User: The target is a CopY family transcriptional regulator from Actinomycetes: MSRGSGSPGLGDLESAVMQVLWTSESPLSVREVHAALTGRDLAYTTVMTVLDRLAKKGLADRERDGRAWRYTARASREELTAQVLRTTLGGLDPADRTAALLHFLGESSSHERDELREALNKLEQQDR
The starting minibinder is: MKKSEMRAFAKRLSQEELEKFLIYLQNGEYKNPPFLEDFSDKQLDELLDIALEVYKERLEEDQ

The predicted pose of the binder on its target:
């Protein structure tokens, strides 16, 4: 049941850490992130290396806060999702891109398609 | 301090000592070695990155 709930493009532990960062209202130390990952029985150093990996990927920012380092999510969930979509679609030629989008949209409700049409209209006005 | 000197410092620590150093460095709970008191924020970031690299390299070697 939980296999489809992770963030796109991330491993299970990376997704769990990003979820902690997204729900936090303030920057978190490694210790605080480790404490937030209840029920996983993780070593502190495992959380430490995952946070470093996320920062190297540009998904988290590492900043000094006084004498300590703290992490925030650099990308919102929406921005991360958009980046994954761009990477996936960017790997396709234009015809395959269009076919994939049509297949995806064919499973959407008319309400969802109306919302997407409205969003596209807004973007076209901003681009011009 | 140069990056090569930072790496040499990290490599002199055992894995257990390096782990402890990383925990204290990241939480700002360090007073030793005394030379860290003179480090700029950039130098502290470089030291953290280098120490993490050494730590991770050792984990791969122990496999």
């Amino acid at each position: 049941m939980s296999r489809g709930s992770g963030s796109p493009g991330l491993g299970d532990l990376e997704s769990a850490v990003m979820q902690v960062l997204w729900t936090s209202e303030s920057p978190l130390s490694v210790r605080e992130v480790h404490a937030a990952l209840t029920g996983r029985d993780l070593a502190y150093t495992t959380v430490m290396t995952v946070l470093d990996r996320l920062a190297k990927k540009g998904l988290a920012d590492r900043e000094r806060d006084g004498r300590a380092w703290r992490y925030t999510a650099r990308a919102s969930r929406e921005e991360l999702t958009a980046q994954v979509l761009r990477t996936t679609l960017g790997g396709l030629d234009p015809a395959d891109r269009t076919a994939a989008l049509l297949h995806f949209l064919g499973e959407s409700s008319s309400h969802e398609r109306d919302e997407l049409r409205e969003a596209l209209n807004k973007l076209e006005q901003q681009d011009r | 301090m140069k990056k090569s000197e930072m790496r040499a410092f990290a490599k002199r620590l055992s894995q257990e000592e390096l782990e402890k150093f990383l925990i204290y460095l990241q939480n700002g709970e360090y007073k030793n070695p005394p030379f860290l008191e003179d480090f700029s924020d950039k130098q502290l970031d470089e030291l953290l990155d280098i120490a993490l690299e050494v730590y991770k390299e050792r984990l791969e070697e122990d496999q």
Where do they meet?

Reply: Binder helices 2 and 4 cover the target's Y44, T45, M48 and D52, on its helices, and W69, on a strand. Binder aspartates pair with target K56, R62 and R64. All structures and binding effects here are computed predictions, not measurements.

User: The first step makes E to S at position 29, D to E at position 49 and L to E at position 52. Is it worth pursuing for binding?

Reply: No, it is predicted to bind far worse, with no reliable placement on the target. Binder L52 originally rests against target M48 and D52, so glutamate there may bury a charge beside another acid, though the three mutations cannot be separated. The starting design remains the template, the best so far, on which each step builds.

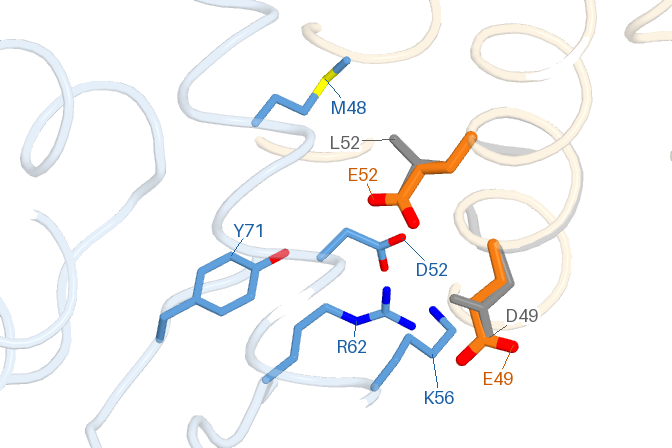
D to E at position 49 and L to E at position 52, overlaid on the earlier pose, with old side chains gray, new ones orange and target residues including M48, D52, K56 and R62 blue. Only one of the repeated predictions is pictured each time, with dashes for its possible hydrogen bonds; the description keeps to bonds found in a majority of the models.

User: Do N to S at position 27, L to H at position 48 and L to Y at position 52 give stronger binding?

Reply: No, predicted binding is much weaker, and the fit is uncertain. The two helix 4 leucines cover target R62, W69, M48 and D52 in the template, and polar rings may suit that surface poorly.

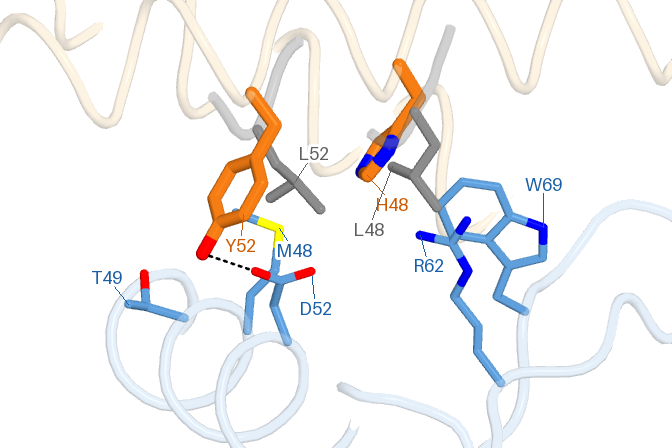
L to Y at position 52 and L to H at position 48, near target M48, D52, R62 and W69.

User: Up, down or flat: Q to H at position 26, D to N at position 45 and L to F at position 48?

Reply: Sharply down in the prediction, with no dependable bound structure. Binder D45 normally pairs with target R62 and hydrogen bonds to target W69. Losing its charge could hurt, as could crowding by the two new rings.

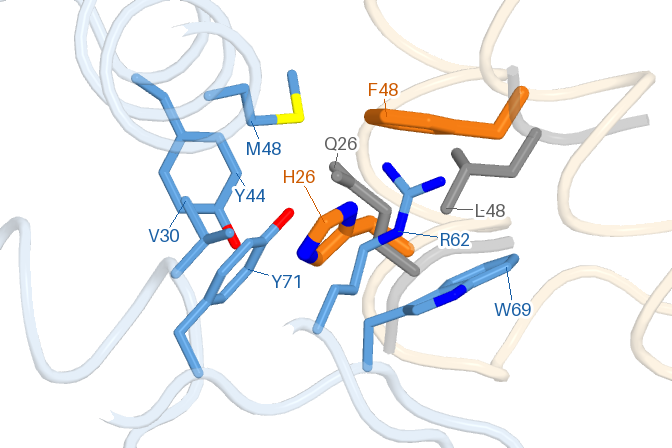
Q to H at position 26 and L to F at position 48, near target M48, R62 and W69.

User: What is the expected outcome of E to K at position 29, L to A at position 44 and Y to A at position 55?

Reply: Probably greatly diminished binding. The new contacts are uncertain, but alanines seem too short to replace binder L44 against target W69, or binder Y55 against target T45 and M48.

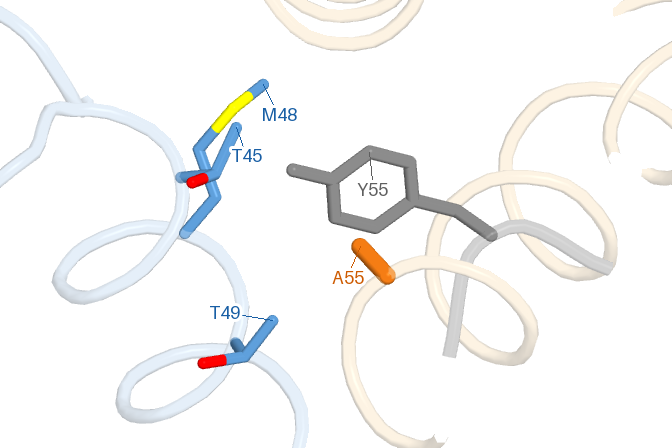
Y to A at position 55, beside target T45, M48 and T49.

User: With L to V at position 22, L to F at position 44 and D to N at position 49, is the binder stronger or weaker than the template?

Reply: Much weaker, as modelled, and it finds no clear placement. Asparagine removes binder D49's repulsion with target D52, but also the charge that pairs with target K56 and R62. The reshaped hydrophobic side chains may share the blame.

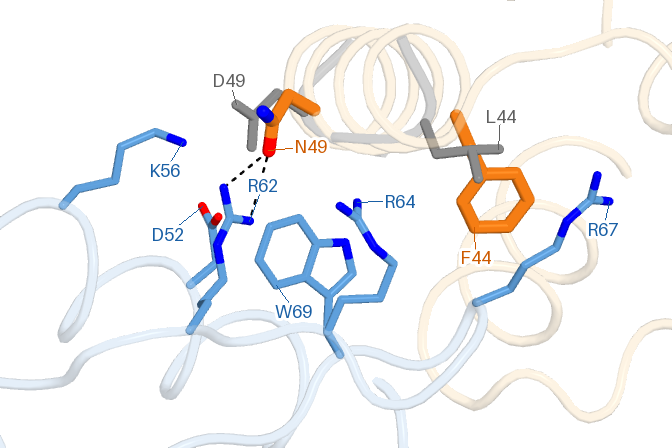
D to N at position 49 and L to F at position 44, near target D52, K56, R62 and W69.

User: Do L to F at position 22, I to Q at position 23 and L to V at position 44 raise, lower or preserve binding?

Reply: They lower predicted binding greatly, leaving the complex ill defined. The original side chains meet target M48, Y44 and W69 respectively, so several hydrophobic contacts may suffer at once.

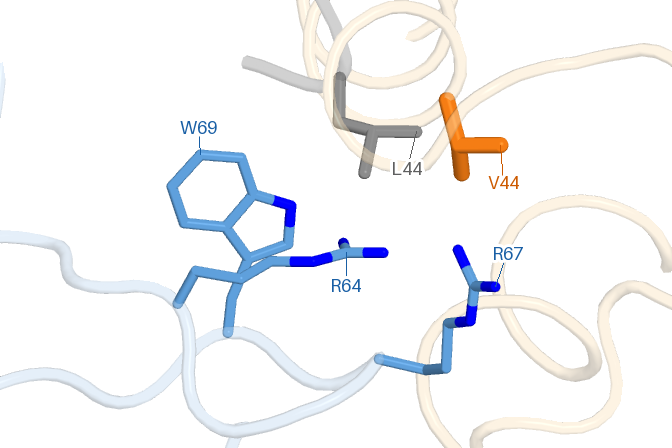
L to V at position 44, beside target R64, R67 and W69.

User: Is L to W at position 48 worth pursuing alone?

Reply: No, it is predicted to bind worse. Leucine touches both target R62 and W69, whereas tryptophan keeps only R62. Binder L25 and L44 also lose target W69, although binder Q26 gains it. The bulky ring seems to disturb the cluster around that residue.

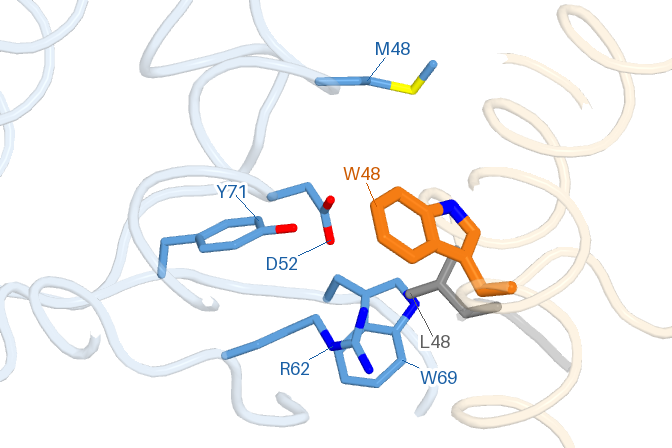
L to W at position 48, with target M48, R62 and W69.

User: Is L to E at position 48 predicted to bind more strongly?

Reply: No, it is expected to bind more weakly. Glutamate could in principle pair with target R62, but no trustworthy structure supports that. A carboxylate probably covers target W69 less well than leucine.

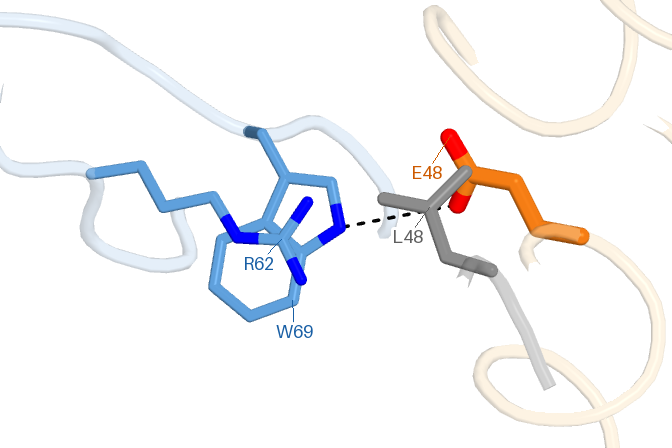
L to E at position 48, with target R62 and W69.

User: Up, down or flat: L to N at position 22, I to W at position 23 and D to Y at position 41?

Reply: Far down, by prediction, with no settled arrangement. Asparagine puts a polar group where leucine meets target M48, and tyrosine cannot keep the salt bridge to target R64. The tryptophan's own effect is unknown.

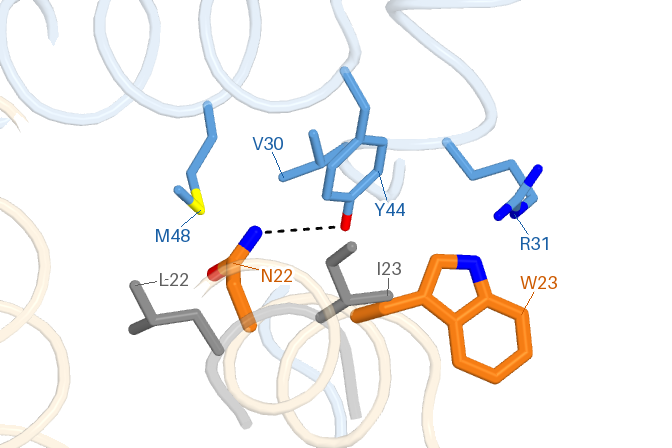
I to W at position 23 and L to N at position 22, near target R31, Y44 and M48.

User: What outcome is expected from L to I at position 48?

Reply: Diminished binding is expected, and the placement is unreliable. Isoleucine is similarly hydrophobic but branches closer to the backbone, which suggests that shape matters against target R62 and W69.

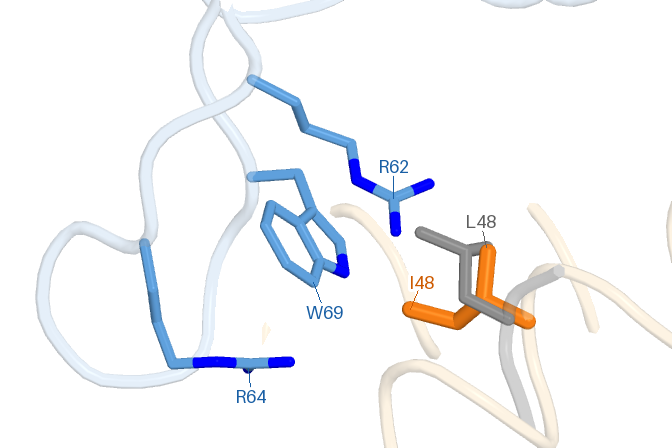
L to I at position 48, with target R62, R64 and W69.

User: Is D to P at position 49 stronger or weaker than the template?

Reply: Much weaker in the prediction, without a credible complex. Proline gives up the salt bridges to target K56 and R62 and, lacking a backbone NH, may also distort binder helix 4.

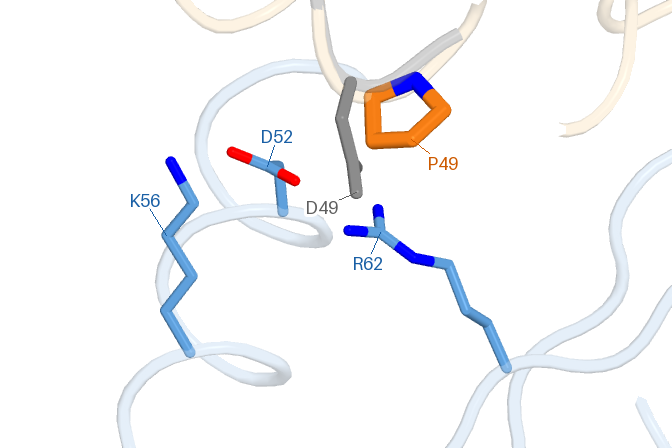
D to P at position 49, with target D52, K56 and R62.

User: Does I to Y at position 23 raise, lower or preserve binding?

Reply: It raises predicted binding greatly. On helix 2, isoleucine contacts only target Y44. Tyrosine keeps that contact while lying against target R31 and hydrogen bonding to it, and binder N27 also settles against that arginine. A ring with a polar tip appears well suited to this aromatic and charged patch. This variant becomes the template.

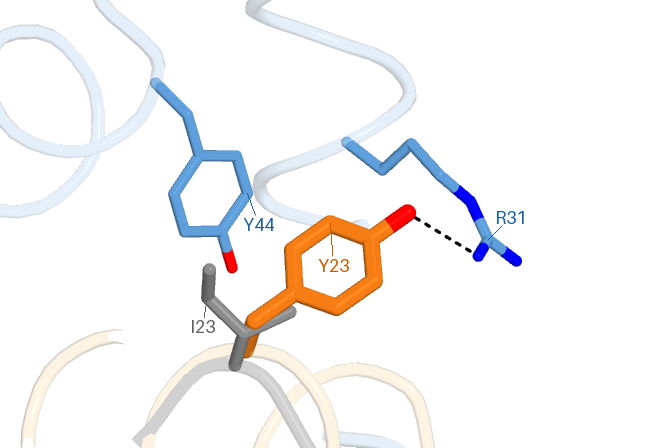
I to Y at position 23, with target R31 and Y44.

User: Are L to E at position 22, N to H at position 32 and L to H at position 44 worth pursuing?

Reply: No, modelled binding is far worse, with no clear fit. Binder N32 has no steady target contact, so the likelier cause is polarity replacing the leucines against target M48 and W69.

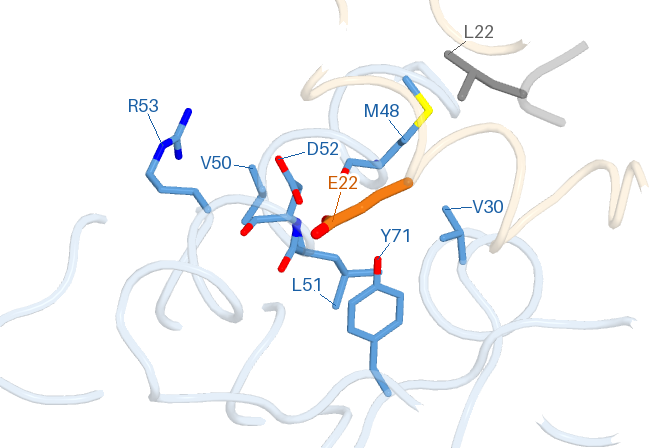
L to E at position 22, overlaid on the earlier pose near target V30, M48 and D52.

User: Do Y to E at position 23, N to Y at position 27 and G to Y at position 28 strengthen binding?

Reply: No, it is predicted to weaken greatly, and the new contacts are unclear. The step removes binder Y23's ring and N27's amide, both of which engage target R31 and Y44. Replacing glycine might also strain the loop.

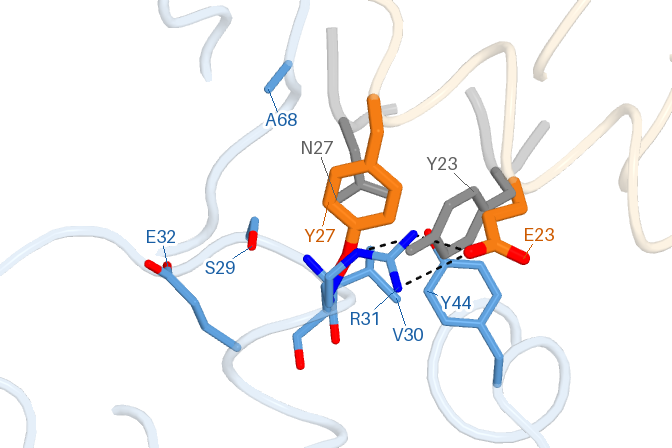
N to Y at position 27 and Y to E at position 23, near target S29, R31 and Y44.

User: Up, down or flat: L to A at position 25?

Reply: Steeply down, as computed. Leucine leans on target W69, while alanine only grazes target R67. Binder L44 also loses target W69, and binder D41 its salt bridge to target R64. Despite some new contacts elsewhere, this suggests that the leucine helps position its neighbours.

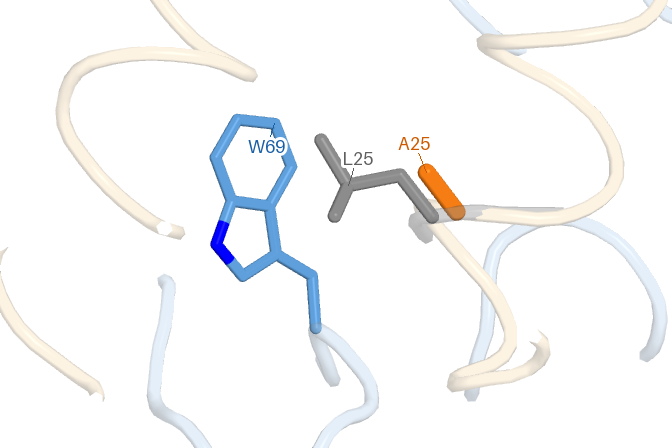
L to A at position 25, beside target W69.

User: What is expected from L to M at position 22, Q to E at position 26 and L to M at position 44?

Reply: Much poorer binding is expected. Binder M22 keeps target M48, and binder E26 trades it for target V30 and W69. However, binder M44 hardly reaches target W69, binder L25 loses it, and binder Y55 loses target M48. Looser packing is a plausible cause.

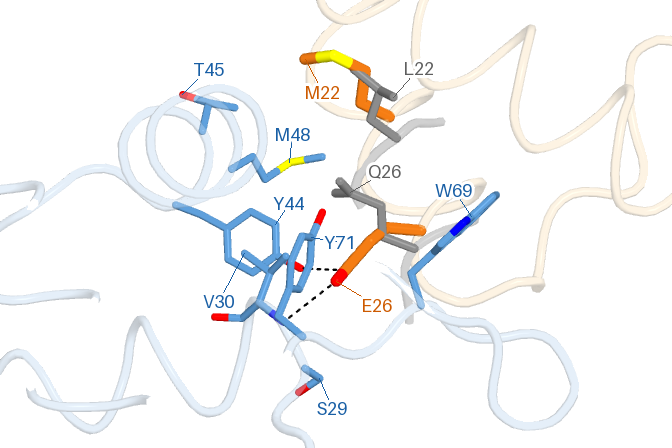
Q to E at position 26 and L to M at position 22, near target V30, Y44, M48 and W69.

User: Is Y to W at position 55 stronger or weaker than the template?

Reply: Neither, it is predicted to be about on par. Tryptophan still covers target T45 and M48, but loses the hydrogen bond to T45 and contact with T49. Those may be dispensable given an aromatic ring. The template keeps tyrosine.

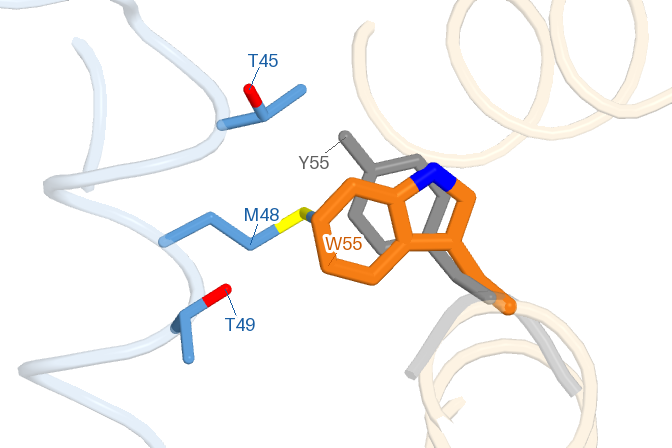
Y to W at position 55, with target T45, M48 and T49.

User: Do Q to L at position 26, N to E at position 27 and E to A at position 61 raise, lower or preserve binding?

Reply: They raise predicted binding. Binder L26 gives up glutamine's hydrogen bond to target Y44 but nestles against target V30, M48 and W69, keeping the backbone hydrogen bond to W69. Binder E27 retains asparagine's bond to target Y44 and adds a salt bridge to target R31, plus hydrogen bonds to that arginine's backbone and target S29. Position 61 has no steady contact either way.

The gains seem to outweigh the loss of binder Y23's packing against target R31 and binder D45's hydrogen bond to target W69, though no single mutation can be credited. All three enter the template.

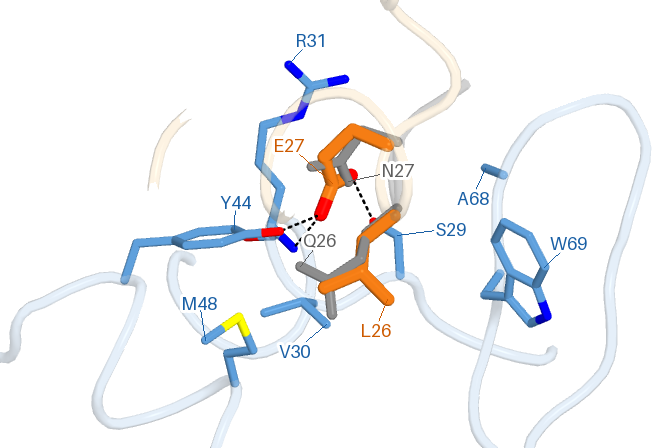
N to E at position 27 and Q to L at position 26, near target S29, V30, R31, Y44, M48 and W69.

User: Are E to D at position 29, L to I at position 52 and L to E at position 59 worth pursuing?

Reply: Not for binding, which is predicted to be about unchanged. Binder I52 preserves the contacts with target M48 and D52, and position 59 still has no steady partner. The shorter binder D29 loses a salt bridge to target R31, apparently at little cost. The template stays.

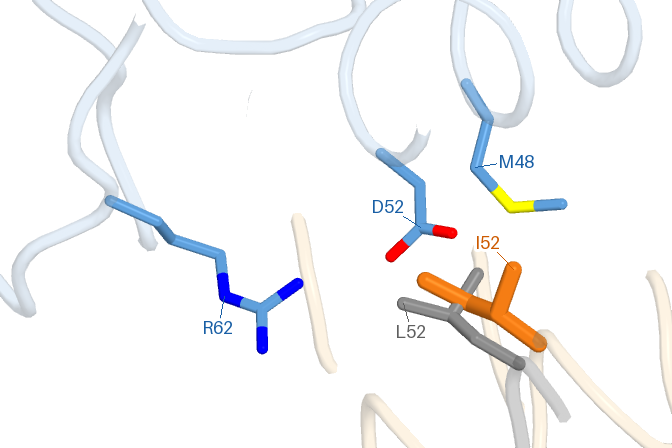
L to I at position 52, with target M48, D52 and R62.

User: Which design is best overall?

Reply: The one carrying I to Y at position 23, Q to L at position 26, N to E at position 27 and E to A at position 61. It is predicted to bind far better than the start, with a confidently modelled interface: MKKSEMRAFAKRLSQEELEKFLYYLLEGEYKNPPFLEDFSDKQLDELLDIALEVYKERLEADQ

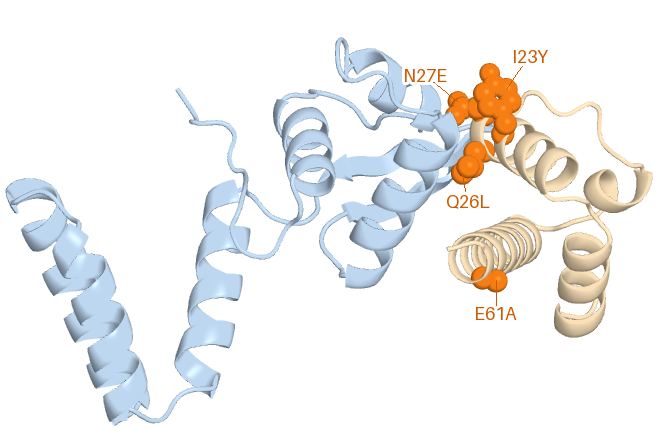
The final complex, with the target pale blue, the binder pale orange and side chains that differ from the start as orange spheres.

User: What does this target want from a binder?

Reply: The predictions favor hydrophobic cover for target M48 and W69: leucines at binder positions 22, 26, 44 and 48, leucine or isoleucine at 52, and an aromatic ring at 55. Binder L25 also seems worth keeping, perhaps as support. Around that core, they favor tyrosine at 23 and glutamate at 27 facing target R31 and Y44, with aspartates retained at 41, 45 and 49 facing target R64, R62 and K56.

Single mutations argue against alanine at binder position 25, proline at 49, and tryptophan, glutamate or isoleucine at 48. Polar replacements at 22, 44 and 52 also look unfavorable, although that evidence comes only from combined mutations.